# Side-chain swaps in a minibinder against HPr

The target was the phosphocarrier protein HPr from Bacillota.

Target sequence: MIEKTVKIENELGLHARPAALFVRECSKYKSEIYLKKNDFQINAKSIMGIMAMGISEGDEVEIIVDGPDEERAMSEIVKVLEEL

Starting binder sequence: SIAREVRELLDAFDDDDAERILREGEEDYRELRRNYPGEKARRVLRRYYRLMREFGRLLRENRRRRRRRRN

Backbone model:
Amino acid sequence: MIEKTVKIENELGLHARPAALFVRECSKYKSEIYLKKNDFQINAKSIMGIMAMGISEGDEVEIIVDGPDEERAMSEIVKVLEEL
Amino acid sequence: SIAREVRELLDAFDDDDAERILREGEEDYRELRRNYPGEKARRVLRRYYRLMREFGRLLRENRRRRRRRRN
């Protein structure tokens, strides 16, 4: 299990197209992936959950990855978040 | 608006995925409501519910339009 806190710097946050890109990347991996903000944790492979969290520019979120491909998954989803 | 966000979202996923996303989204919503019954998650859960309803409405509208396509 790997945990990492990232700051969302994309101007749109994690809504609509940025959220879809993030969820698509997360869905490539066998690992379980969660986002946590303010003690509320959702499945990062859930597009509805991601959009419902209301993640805006400047928010810090914790990424939790647990599974057989967790190291590659964490590396790639952080890159997706940085490239949004 | 929620409607615009959902339209943009549907453009990002193909139709085969959209039905799965709605079904899984409805189940996830029920689980979240059970796990977070208090006020701290109310804003998130209300937004989830509205997104889920709009997603379903637009998905059904898109399927109806495709059945009426000209050949």

All structures and binding outcomes were computed with a model, and none was measured.

## 1. L9F and Y48V

The first trial made the swaps L9F and Y48V in the starting binder. L9, in helix 1, lay against target I47 and M51, while Y48, in helix 3, covered target M48, G49 and A52. Predicted recognition of HPr deteriorated sharply, so the starting design remained the template, the best design so far. No reliable bound arrangement emerged. Crowding at position 9 or a cavity at position 48 may have been responsible.

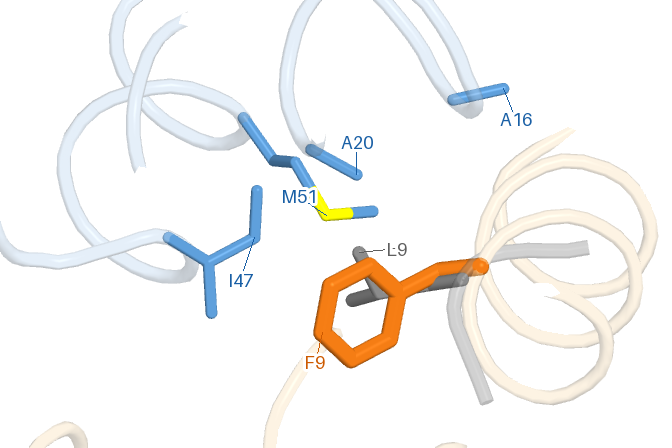
L9F with target A16, A20, I47 and M51, showing the old side chain in gray, the new one in orange and target residues in blue. Throughout, dashed lines are the polar contacts of just the one model drawn; only those that persist from model to model count as bonds in the text.

## 2. D28V and M52A

Binder D28 grazed target S46, and binder M52 grazed target M48. D28V and M52A were tried, and binding dropped, per the model. V28 reached target I42 and A52 stayed marginal, but binder L32 and V44 lost their packing against target F40, which perhaps outweighed the gains.

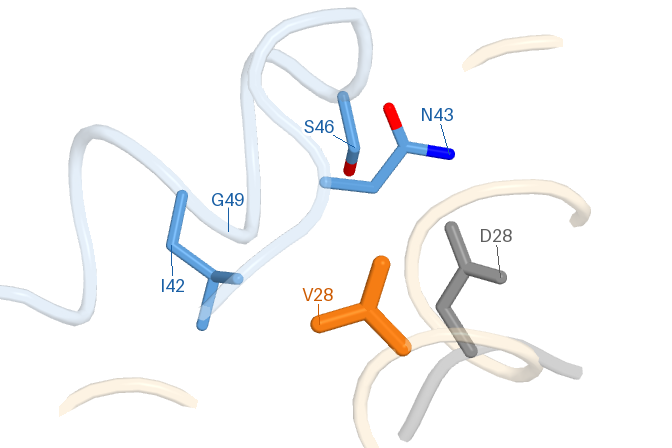
D28V with target I42, N43, S46 and G49.

## 3. E5N and L32K

E5N altered a residue resting on target M51, and L32K one resting on target F40 and I42. Put simply, the binder was predicted to stick much as before, and the template stood. Both positions kept their partners, and N5 added target A16. Lysine's long hydrocarbon stem probably substituted for leucine.

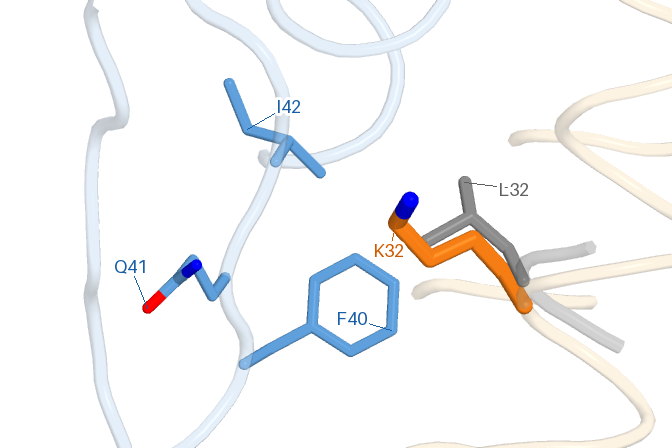
L32K with target F40, Q41 and I42.

## 4. Y36S and L51A

Y36S removed a loop ring that lay on target F40 and hydrogen-bonded to the target Q41 backbone, while L51A shortened a contact with target M51 and A52. The thing to know about this pair was that it greatly weakened the modelled interaction. S36 only brushed target F40, A51 had no stable partner, and the binder shifted. Lost hydrophobic surface was a likely cause.

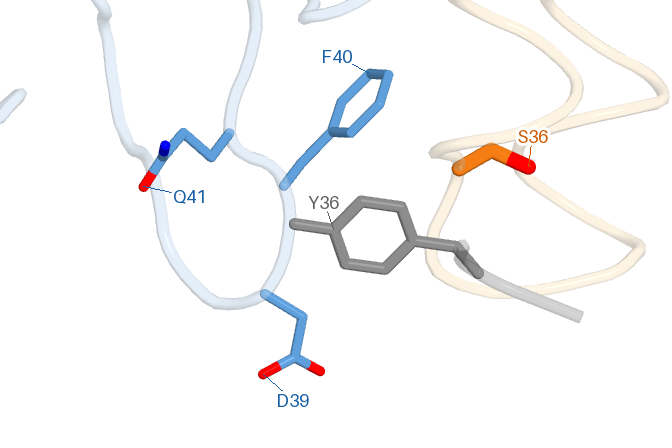
Y36S with target D39, F40 and Q41.

## 5. A12L

A12L enlarged a helix 1 residue that scarcely reached target A20 and R24. If this swap were made, the model suggested, binding would probably be improved, and it entered the template. L12 settled against target R17, plausibly covering the arginine's nonpolar stem. Elsewhere, binder I21 gained target I47 and binder F13 lost target A20.

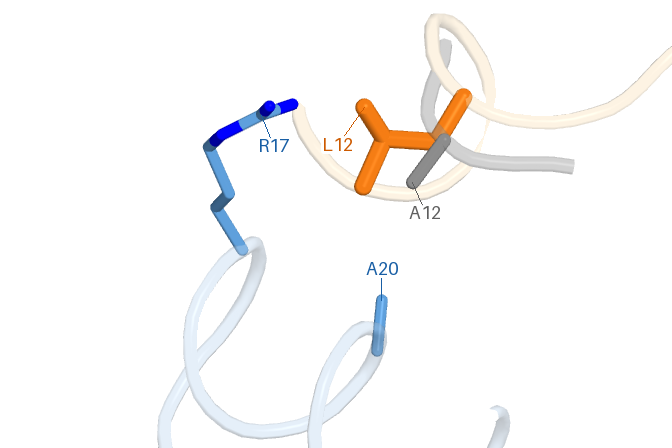
A12L with target R17 and A20.

## 6. L12E and F55L

L12E replaced the new leucine beside target R17, and F55L removed a ring from against target M48. Predicted recognition improved, and both swaps were carried forward. E12 lay against target R17 and A20 and formed a salt bridge and a backbone hydrogen bond with target R24. Binder F13 gained packing with target A20 and R24, whereas L55 only skimmed target M48. An acid plausibly suited the two arginines, although neither swap was tested alone.

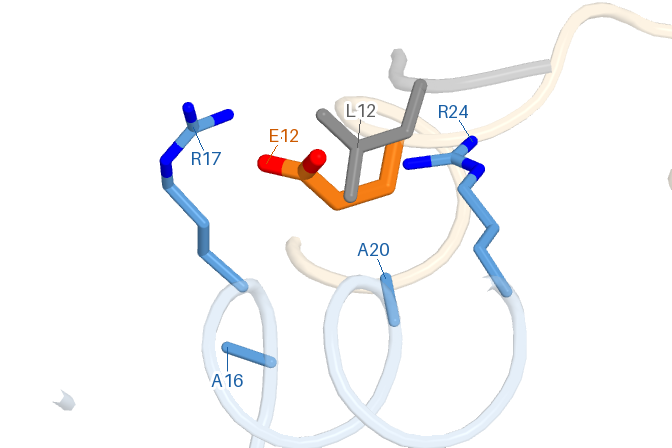
L12E with target A16, R17, A20 and R24.

## 7. E5I and Y48R

In this template, E5 only brushed target M51, and Y48 still covered target M48, G49 and A52. When E5I and Y48R were tried, computed binding dropped steeply. The model could not place the binder with confidence, possibly because arginine brought a charge onto a nonpolar patch.

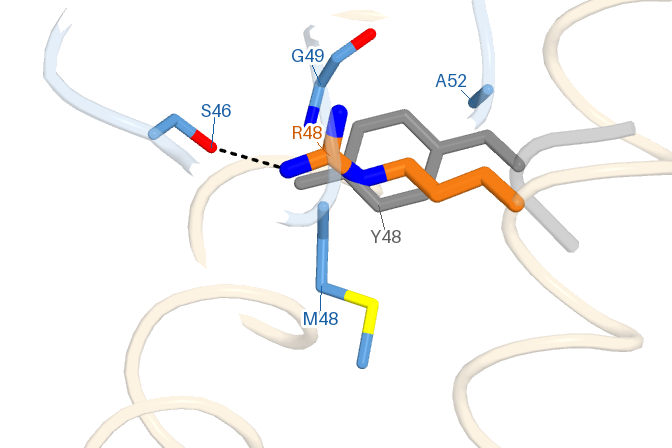
Y48R with target S46, M48, G49 and A52.

## 8. E12V and L51D

E12V removed the acid engaging target R17, A20 and R24, and L51D replaced the leucine on target M51 and A52. In short, the binder was expected to stick far less tightly, and no dependable complex was found. Burying aspartate against nonpolar residues was a likely penalty, though the lost salt bridge may have contributed.

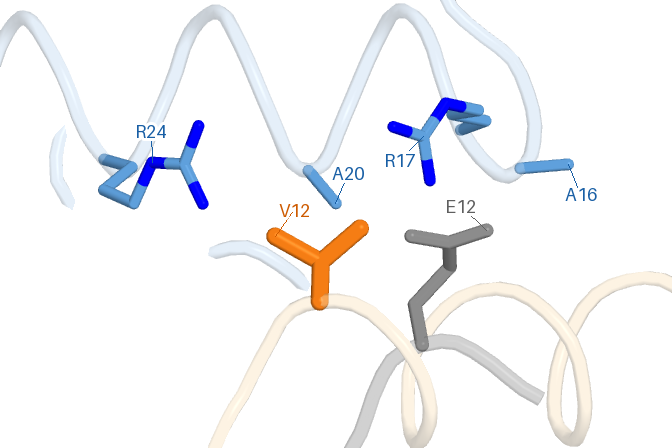
E12V with target A16, R17, A20 and R24.

## 9. E8D and Y36E

E8D shortened a residue in faint contact with target A16, and Y36E replaced the partner of target F40 and Q41. The main finding was that the pair left the predicted interaction essentially alone, and it was not kept. D8 remained peripheral and E36 made no lasting contact, while binder V44 gained target M53. The tyrosine therefore seemed dispensable, which pointed toward L51A as the costlier swap in trial 4.

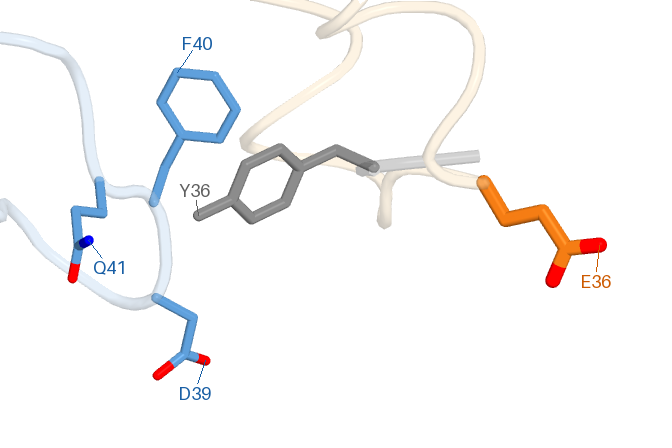
Y36E with target D39, F40 and Q41.

## 10. E5R and L9F

E5R changed a glancing contact with target M51, and L9F enlarged the leucine on target I47 and M51. Were both made, binding would probably be severely compromised, according to the model. R5 stayed marginal, and F9 kept target I47 but lost target M51. With trial 1, this suggested that a rigid ring fitted poorly here, although L9F was never isolated.

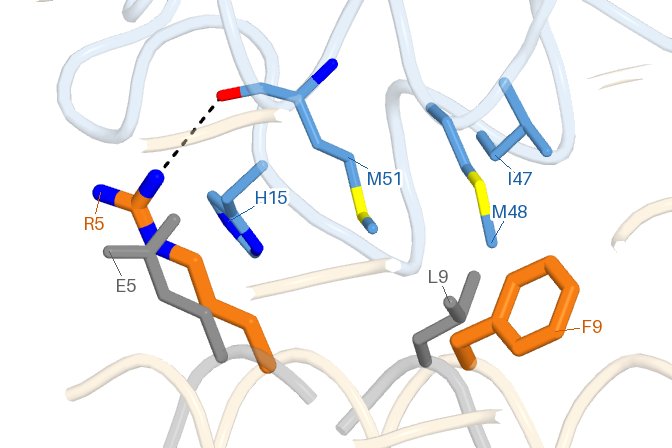
L9F and E5R with target H15, I47, M48 and M51.

## 11. V44I

V44I added a carbon to a helix 3 residue touching target F40 and A52. Predicted recognition continued practically unaltered, so the template kept valine. I44 met the same partners, suggesting room for extra bulk but little reward for it.

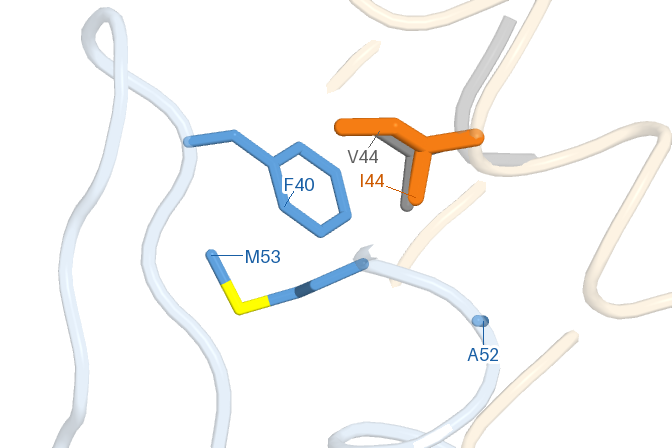
V44I with target F40, A52 and M53.

## 12. E12L and F13L

Binder E12 engaged target R17, A20 and R24, and its neighbour F13 lay on the latter two. E12L and F13L were tried; modelled binding held roughly steady, and neither was adopted. L12 retained only target R17, L13 had no stable partner, and binder V44 gained target M53. The contacts did not explain this tolerance, but the salt bridge appeared not to be essential.

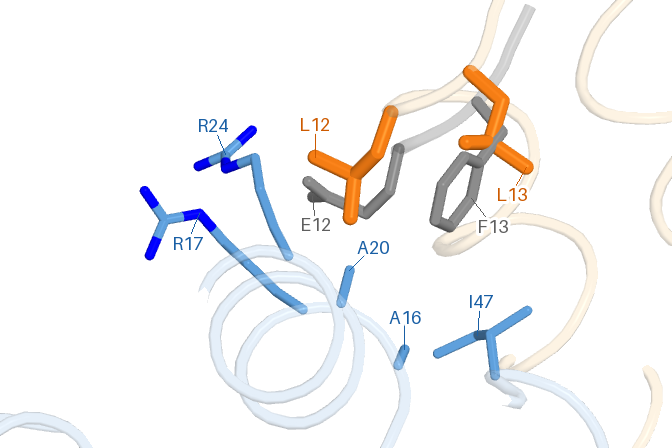
E12L and F13L with target A16, R17, A20, R24 and I47.

## 13. E5F and E12Q

E5F put a ring where glutamate grazed target M51, and E12Q neutralized the salt-bridge partner of target R24. Simply put, the binder was predicted to stick less tightly. F5 rested on target M51, and Q12 kept its packing and backbone hydrogen bond without the salt bridge. Given trial 12, charge loss alone was an incomplete explanation, and F5 may have carried its own cost.

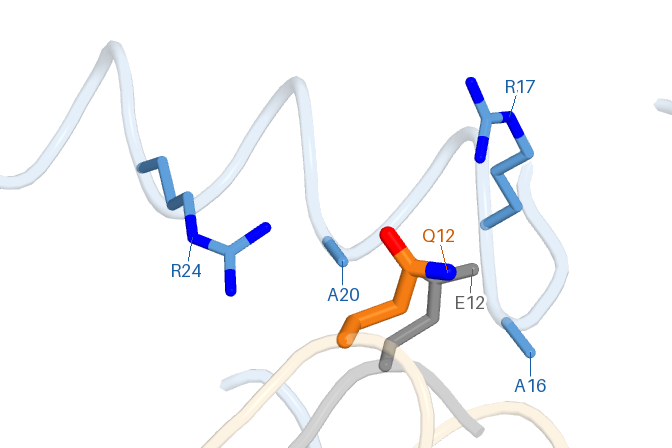
E12Q with target A16, R17, A20 and R24.

## 14. A41G and Y48F

A41G removed a loop methyl touching target F40, and Y48F removed the hydroxyl from the ring over target M48, G49 and A52. The key point was that the pair strengthened the predicted interaction, and both swaps joined the template. F48 kept the same partners, while G41 hardly reached target F40. Binder D28 gained a hydrogen bond to target S46, and binder V44 gained target M53. A fully nonpolar ring may have suited the patch better, or glycine may have relaxed the loop.

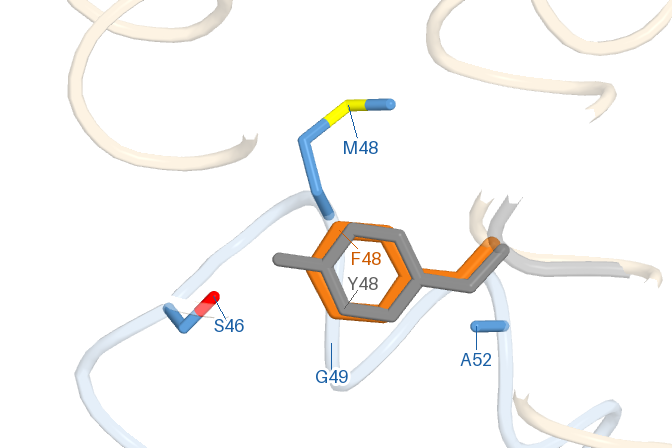
Y48F with target S46, M48, G49 and A52.

## 15. E5K

E5K reversed the charge of a residue skimming target H15 and M51. If it were made, the model indicated, binding would probably be little affected, so the template stood. K5 was equally peripheral, which likely explained the indifference. Binder R47 traded a hydrogen bond to the target backbone at M51 for one at M53.

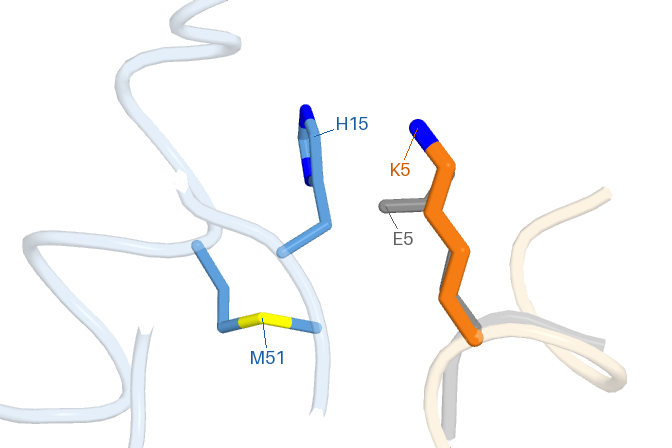
E5K with target H15 and M51.

## 16. Y36H and G41S

Y36H changed the ring contacting target F40 and Q41, and G41S added a side chain where glycine brushed target F40. Predicted recognition deteriorated, and the pair was discarded. Both new residues lay against target F40, but the hydrogen bond to target Q41 disappeared. Since trial 9 had tolerated that loss, reduced loop freedom at position 41 was a possible cause.

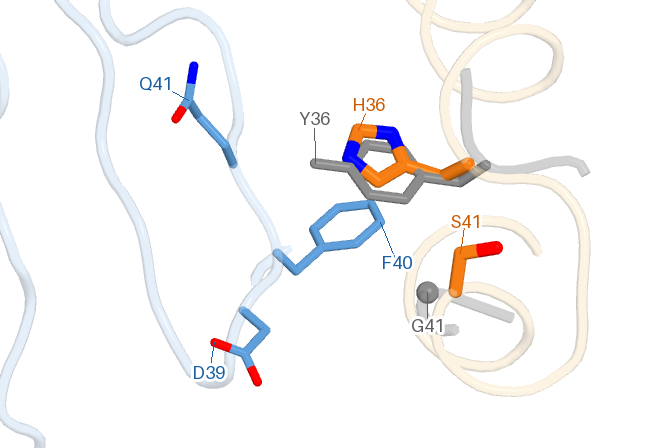
Y36H and G41S with target D39, F40 and Q41.

## What the predictions favored

The best design came from trial 14 and carried A12E, A41G, Y48F and F55L. Its interface was modelled with confidence, and its predicted binding was far better than at the start.

Final binder sequence: SIAREVRELLDEFDDDDAERILREGEEDYRELRRNYPGEKGRRVLRRFYRLMRELGRLLRENRRRRRRRRN

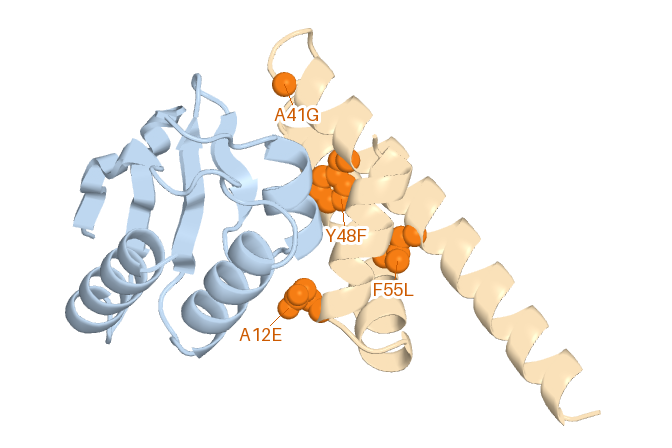
The final complex, with the target in pale blue, the binder in pale orange and side chains that differ from the start as orange spheres.

The predictions favored a nonpolar centre over target I47, M48, G49, M51 and A52, supplied by leucines at binder positions 9 and 51 and an aromatic ring at 48, phenylalanine in the best design. Valine or isoleucine served at binder position 44, against target F40 and A52. Near target R17 and R24, binder position 12 favored a side chain longer than alanine, either leucine or glutamate. The best design also had glycine at 41 and hydrogen bonds from D28 to target S46 and from R47 to the target backbone.

Binder positions 5, 8, 32 and 36 accepted some polar or charged replacements. The swaps to avoid, though all were tested in pairs, were those that disturbed the centre: every large predicted loss involved enlarging position 9, or shrinking or charging position 48 or 51.